The target is a response regulatory domain-containing protein. The site considered here spans parts of its helices, a strand and the adjoining loops, and the binder is a nanobody. All structures and outcomes below are computed by a structural model, so they are plausible predictions that no measurement has confirmed.

Target sequence: MAKVMVVDDAYSDLQVMESILRSAGHEVVTYLDGEHLEEKIVVERPDVLLLDIVMPKRNGFDVLRGLRKDQRTKQTHVVVVSSKNQESDRLWGLKQGADEYLPKPFTAEQLLTAVRRFAR

Starting nanobody: DVQLVESGGGLVQAGGSLRLSCAASGFTVNSYRMYWGRQAPGKGREWVSGISRGGFFTAYASSVKGRFTISRDNAKNTLYLQMNNLKPEDTALYYCAKDEDRPFSDDDYWGQGTQVTVSS

Predicted starting complex, target first:
């Protein structure tokens, strides 16, 4: 079982992911934006972060880059969740430090498989 | 101390295959993003392929996608590049690198490389 942090500006997507993860026995915390995410990670200490890259205020890849530069969060396991799935998007995600890339739409099993890879 | 030693290069005819190895010491390959790069004579370094620290996420330059496969063996602490359907334009010095915070930065550790020469 894992503690999962989910960051996605789409409330419906958050609800779907939260429901799937809680039904599988994971602890879940959700946020509608990536503001002050480093501090949130320090407080919540998640095993894995699911991060949507398409957000209105800050590109999720910029958020990910910031996490990798902060000593408190650079080791956090990050799964990028995105409706963008061209090879260039995947390449950029890897370069920014993503541990996994989960394209939308995804099945419940695909989501759970991605999270299990980083569960303790 | 960190060392990366590439091997498996050589002379091969177009359409042929080679498998490159990168033996690592001084760190574990599954703790860092790893990548293969290459440098043709008189050209800058080109990113070829990368693998996430968890090993679940790989990406490729468009020029090699579908022909090259990155992998690793954690037990042998070794990174691999399987190169199929080689073309003369693949001729280069191939090197592996350990990615600290950003790809192709001066902070990356890399090996001396192994020469791949593809004849027509």
């Amino acid at each position: 079982m894992a503690k999962v942090m989910v960051v996605d500006d789409a409330y419906s997507d958050l609800q779907v992911m939260e429901s799937i993860l809680r039904s599988a026995g994971h602890e879940v915390v959700t946020y509608l934006d990536g503001e002050h995410l480093e501090e949130k990670i320090v407080v919540e200490r998640p095993d894995v972060l699911l991060l949507d890259i398409v957000m209105p205020k800050r590109n999720g890849f910029d958020v990910l880059r910031g996490l990798r530069k902060d000593q408190r969060t650079k080791q956090t396991h990050v799964v990028v969740v995105s409706s963008k799935n061209q090879e260039s998007d995947r390449l950029w995600g890897l370069k920014q430090g993503a541990d996994e890339y989960l394209p939308k739409p995804f099945t419940a099993e695909q989501l759970l498989t991605a999270v299990r890879r980083f569960a303790r | 101390d960190v060392q990366l030693v590439e091997s498996g290069g050589g002379l091969v005819q177009a359409g042929g295959s080679l498998r490159l190895s990168c033996a690592a010491s001084g760190f574990t390959v599954n703790s860092y993003r790893m990548y293969w790069g290459r440098q043709a004579p008189g050209k800058g370094r080109e990113w070829v392929s990368g693998i996430s620290r968890g090993g679940f996420f790989t990406a490729y330059a468009s020029s090699v996608k579908g022909r090259f496969t990155i992998s690793r063996d954690n037990a042998k602490n070794t990174l691999y590049l399987q190169m199929n359907n080689l073309k003369p334009e693949d001729t280069a010095l191939y090197y592996c690198a350990k990615d600290e915070d950003r790809p192709f930065s001066d902070d990356d550790y890399w090996g001396q490389g192994t020469q791949v020469t593809v004849s027509s």

Residues are numbered sequentially along each chain, not by an antibody scheme. Each step makes one change to the parent sequence, meaning the best nanobody so far. The starting design has no reliably predicted position on the target.

Changing R to Y at position 102, in CDR3, improves the modelled interface. The nanobody now takes a defined position, with the tyrosine lying against target R68, K95, Q96 and G97 and hydrogen bonding to Q96 and to the backbone of K95 and Q96. A neutral ring probably suits this positively charged patch better than arginine does. The change is kept.

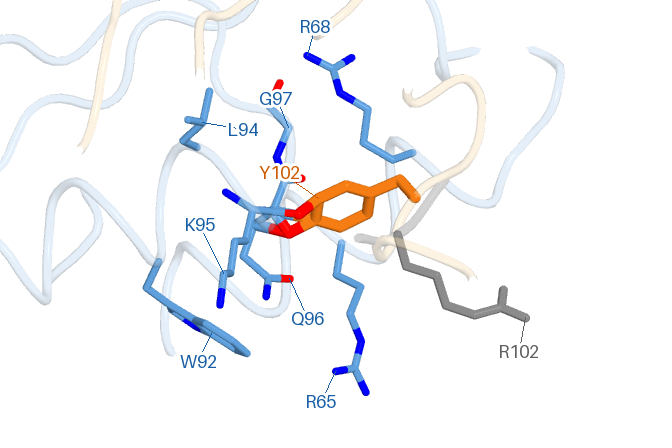
R to Y at position 102, with the old side chain gray, the new one orange, and target residues including R68, K95 and Q96 blue. Each close-up shows one of several predicted models, with close polar atoms joined by dashes; some don't hold up in repeat predictions, and the text doesn't count them.

With F to R at position 56, in CDR2, the design is predicted to bind far worse. The phenylalanine rests on target R117 and F118, whereas the variant cannot be placed with confidence. The likely cost is a lost aromatic contact, together with a positive charge brought close to R117. The parent keeps F56.

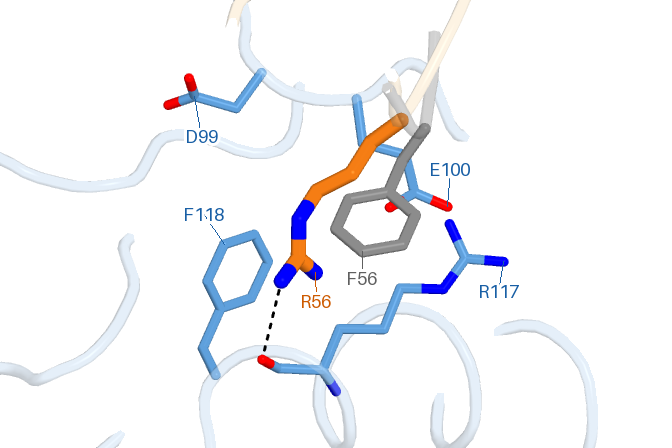
F to R at position 56, beside target R117 and F118.

Replacing R with L at position 33, in CDR1, is predicted to be helpful. The arginine only grazes target L94 through G97, while leucine settles against L94. This pairs two hydrophobic side chains and may also relieve repulsion from target K95. L33 joins Y102 in the parent sequence.

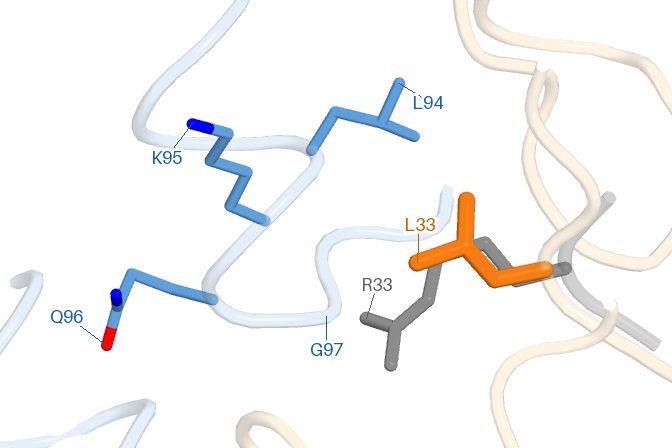
R to L at position 33, with target L94 through G97.

The change of R to S at position 53, in CDR2, makes the modelled interface deteriorate sharply. The arginine forms a salt bridge with target D99 and hydrogen bonds to Q75 and to the backbone of Q75 and T76. Serine, uncharged and presumably too short to reach these partners, leaves no dependable binding position. Arginine stays, despite lying near the like charge of target R68.

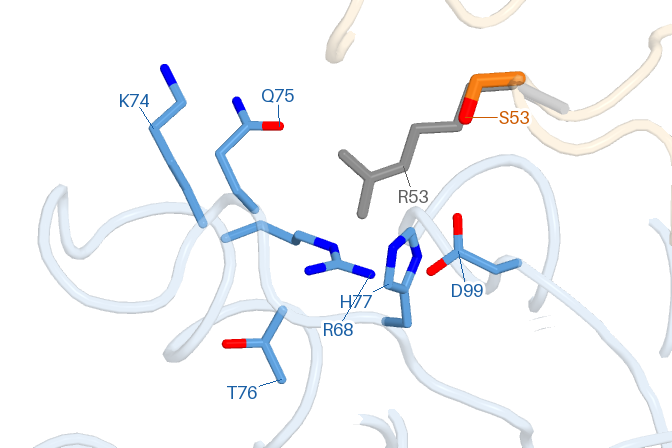
R to S at position 53, overlaid on the parent's pose, with target R68, Q75, T76 and D99.

Substituting G for F at position 56 is predicted to weaken binding greatly. Glycine has no side chain to lay against target R117 and F118, and the nanobody's placement becomes uncertain. Since glycine adds no charge, loss of the ring is the simplest explanation covering both this variant and the arginine one.

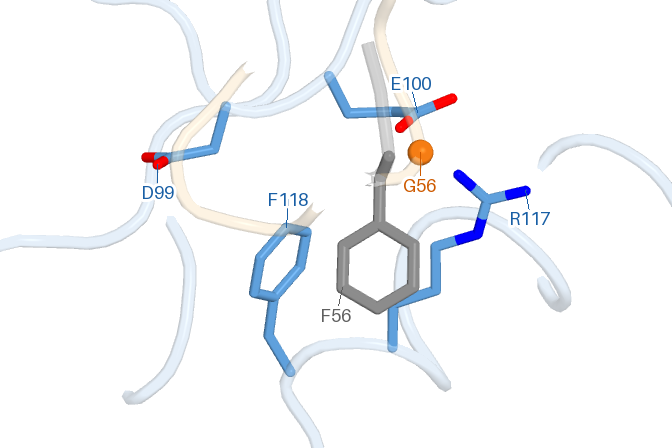
F to G at position 56, near target R117 and F118.

With R to G at position 53, the nanobody is predicted to bind much more weakly. The side chain that links target D99, Q75 and T76 is gone, and no convincing complex forms in the model. Serine and glycine together suggest that this position depends on arginine's reach and charged tip.

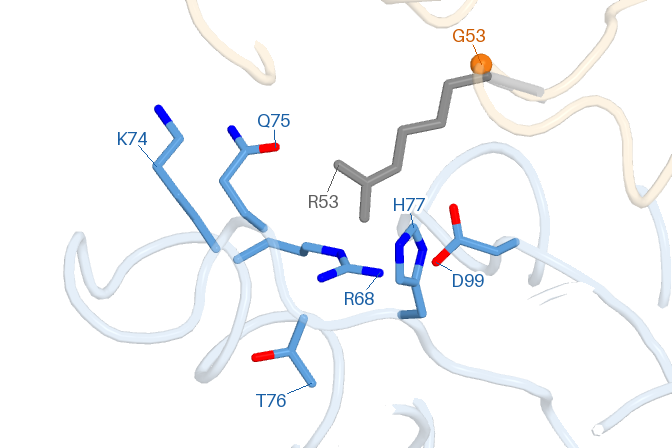
R to G at position 53, superimposed on the parent's pose, with target Q75, T76 and D99.

Changing A to K at position 59, in CDR2, is predicted to be very harmful. Alanine's methyl group nestles among target R90, L91 and L94, but the lysine variant finds no settled position. A long, charged side chain probably crowds this spot and may be repelled by R90.

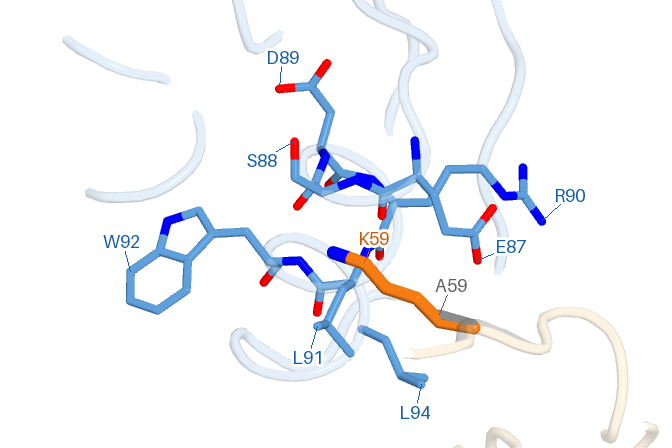
A to K at position 59, laid onto the parent's pose, with target R90, L91 and L94.

When G becomes W at position 50, in CDR2, the modelled interface deteriorates severely. The glycine only brushes target L94, and with tryptophan the model cannot place the nanobody reliably. A light contact need not mean spare room: the large ring may collide with the target or with neighbouring binder residues.

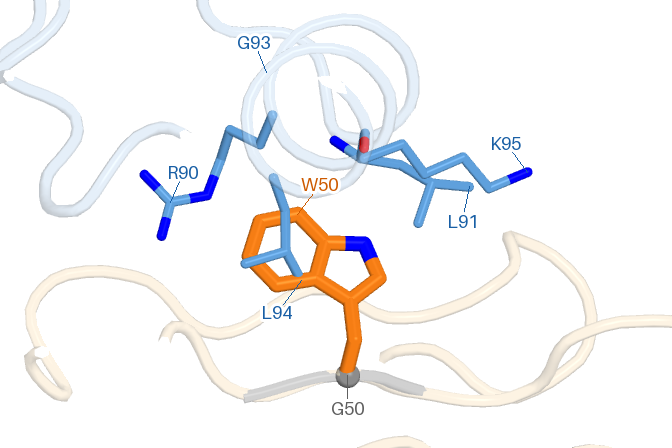
G to W at position 50, overlaid on the parent's pose, with target L91, L94 and K95.

The step from G to F at position 50 also gives far worse predicted binding. The glancing contact with target L94 again gives way to an uncertain placement. Phenylalanine is smaller than tryptophan but apparently still too bulky, and glycine remains.

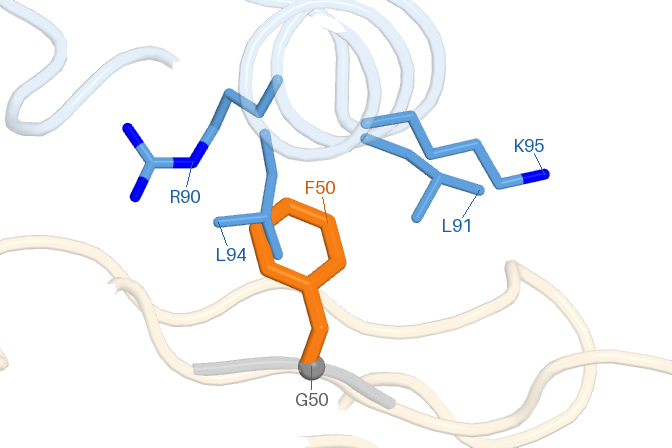
G to F at position 50, superimposed on the parent's pose, with target L91, L94 and K95.

Exchanging A for R at position 59 is expected to weaken binding substantially. Alanine's fit against target R90, L91 and L94 is replaced by no clear arrangement. Both lysine and arginine are long and positive, so these steps cannot separate the cost of size from that of charge.

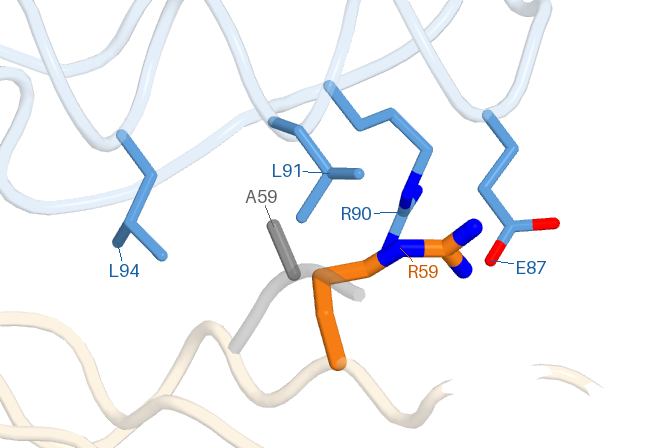
A to R at position 59, among target E87, R90, L91 and L94.

Changing Y to W at position 102 is predicted to be harmless but brings no clear gain. In the current parent, which carries L33, the tyrosine only skims target R68 and K69. Tryptophan sits more fully against target R68 and G97, but binder D101 loses its salt bridge with target K74. The two effects may cancel, and tyrosine is retained.

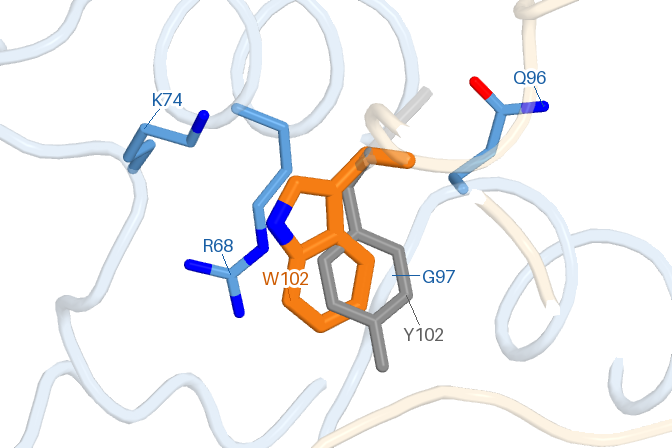
Y to W at position 102, with target R68, K74, Q96 and G97.

With S to D at position 52, in CDR2, the modelled interface deteriorates badly. Serine lies against target D99 and hydrogen bonds to its backbone, while the variant has no trustworthy placement. Aspartate is larger, lacks the hydroxyl donor and would put a negative charge beside D99, any of which could spoil the fit.

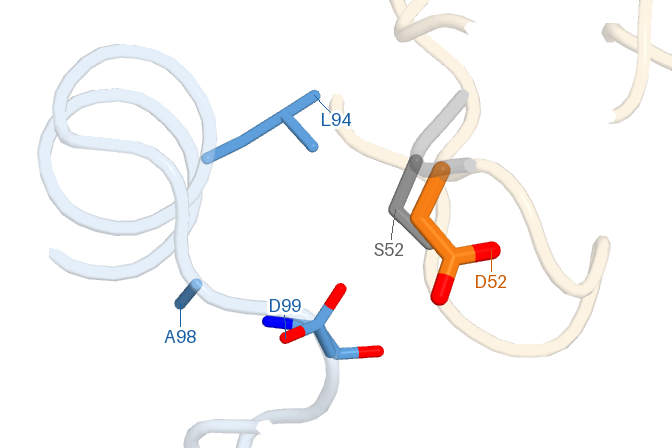
S to D at position 52, laid onto the parent's pose, with target L94, A98 and D99.

Replacing P with G at position 103, in CDR3, gives a design predicted to bind much more tightly. Proline makes no consistent contact, and glycine merely brushes target R65. The gains appear in the neighbours: binder Y102 now rests on target Q96, and binder F104 on target R65 and R68. Removing proline's backbone constraint plausibly lets the loop seat both rings. G103 enters the parent sequence.

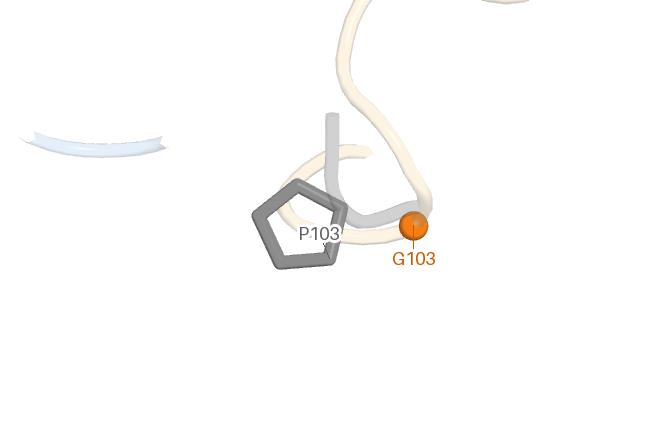
P to G at position 103, with the earlier binder laid onto the new pose and no target residue near enough to draw.

The change of Y to G at position 102 is predicted to be strongly harmful. In this parent, tyrosine contacts target R68, Q96 and G97, and its backbone hydrogen bonds to target R65. Glycine only grazes target K95 and Q96. Binder F104 trades target R65 for K95, binder D101 loses its salt bridge with target K74, and binder A59 parts from target R90. Given that tryptophan was tolerated earlier, an aromatic ring here seems to help position the loop.

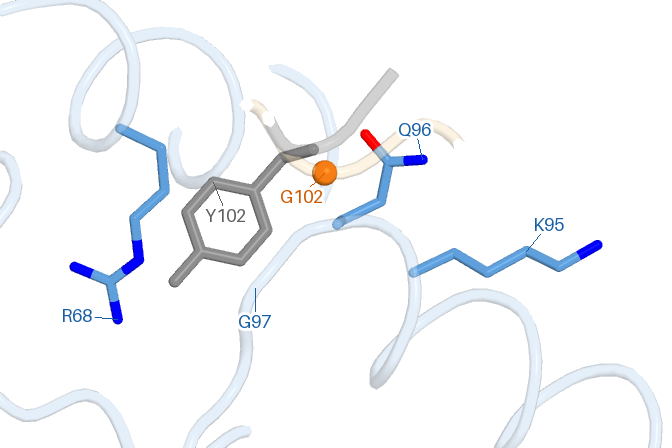
Y to G at position 102, beside target R68, K95, Q96 and G97.

Changing G to F at position 50, now in the parent carrying G103, again makes predicted binding far worse. Glycine still lies at the edge of target L94, and the variant again has no secure position. The altered CDR3 apparently does nothing to make room for a ring here.

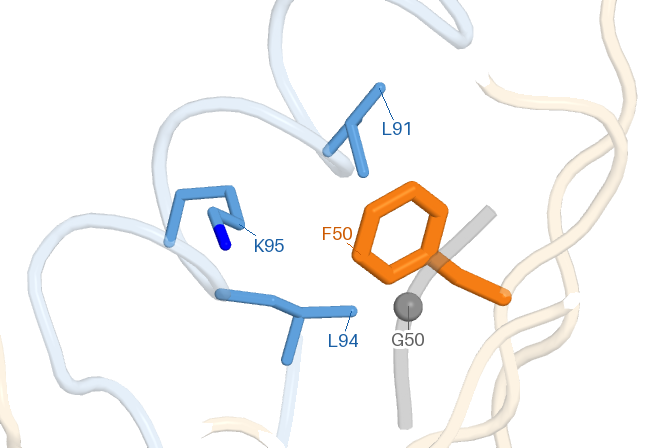
G to F at position 50, near target L91, L94 and K95.

With F to L at position 57, in CDR2, the design is predicted to bind more weakly. Phenylalanine spreads across target R90, G93, L94 and A98 through Y101. Leucine keeps most of these contacts but misses G93 and D99. Elsewhere, binder A59 loses target R90, and binder F104 leaves target R65 and R68 for K95. The broad, flat ring probably covers this surface better than a branched chain, and it stays.

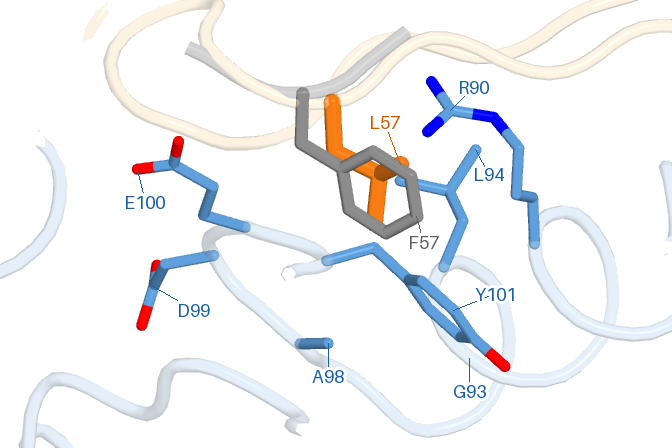
F to L at position 57, with target R90, G93, L94 and A98 through Y101.

When L becomes Y at position 33, the modelled interface deteriorates greatly. Both side chains lie against target L94, and the only contact lost is between binder A59 and target R90. The larger ring may nudge the nanobody out of position, but the contacts do not explain so large an effect.

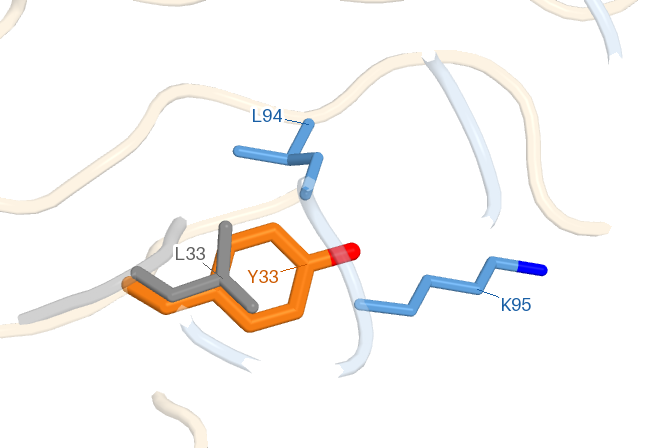
L to Y at position 33, beside target L94 and K95.

Substituting Y for S at position 52 is predicted to be highly damaging. Serine's hydrogen bond to the backbone of target D99 gives way to a complex that cannot be modelled with confidence. Tyrosine has a hydroxyl too, but at the far end of a bulky ring. Taken with aspartate, this suggests a tight space suited to a small hydrogen-bonding side chain.

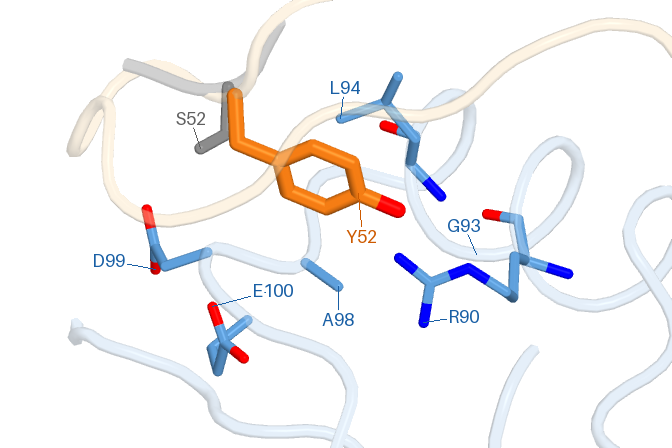
S to Y at position 52, overlaid on the parent's pose, with target L94, A98, D99 and E100.

The best design overall carries R to L at position 33, R to Y at position 102 and P to G at position 103. It has a confidently modelled interface and is predicted to bind far better than the start.

Final nanobody: DVQLVESGGGLVQAGGSLRLSCAASGFTVNSYLMYWGRQAPGKGREWVSGISRGGFFTAYASSVKGRFTISRDNAKNTLYLQMNNLKPEDTALYYCAKDEDYGFSDDDYWGQGTQVTVSS

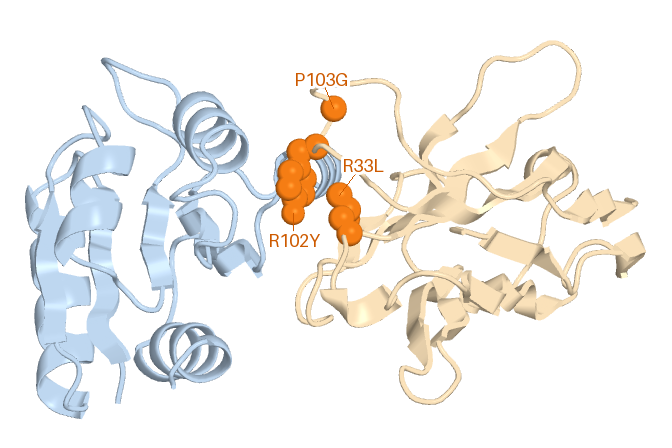
The whole final complex, with the target pale blue, the binder pale orange and the side chains that differ from the start as orange spheres.

Against this target, the predictions favor a binder anchored by CDR2. They favor aromatic rings at position 56, against target R117 and F118, and at position 57, across the surface between target L94 and Y101. Target D99 is best met by arginine at position 53 for its charge and serine at position 52 for its backbone. Around target L94, the preference is for leucine at position 33 and very small residues at positions 50 and 59.

In CDR3, the predictions favor an aromatic residue at position 102 followed by glycine, with binder Y102 and F104 both meeting target R68 and binder D101 pairing with target K74. Other modelled contacts, untested by these steps, join binder W47 to target L91 and K95, the backbone of binder T58 to target R90, and binder Y60 and K65 to target E87.

The changes predicted to do harm are positive charge at positions 33, 56, 59 or 102, added bulk at 33, 50, 52 or 59, an acid at 52, smaller side chains at 53, 56, 57 or 102, and proline at 103.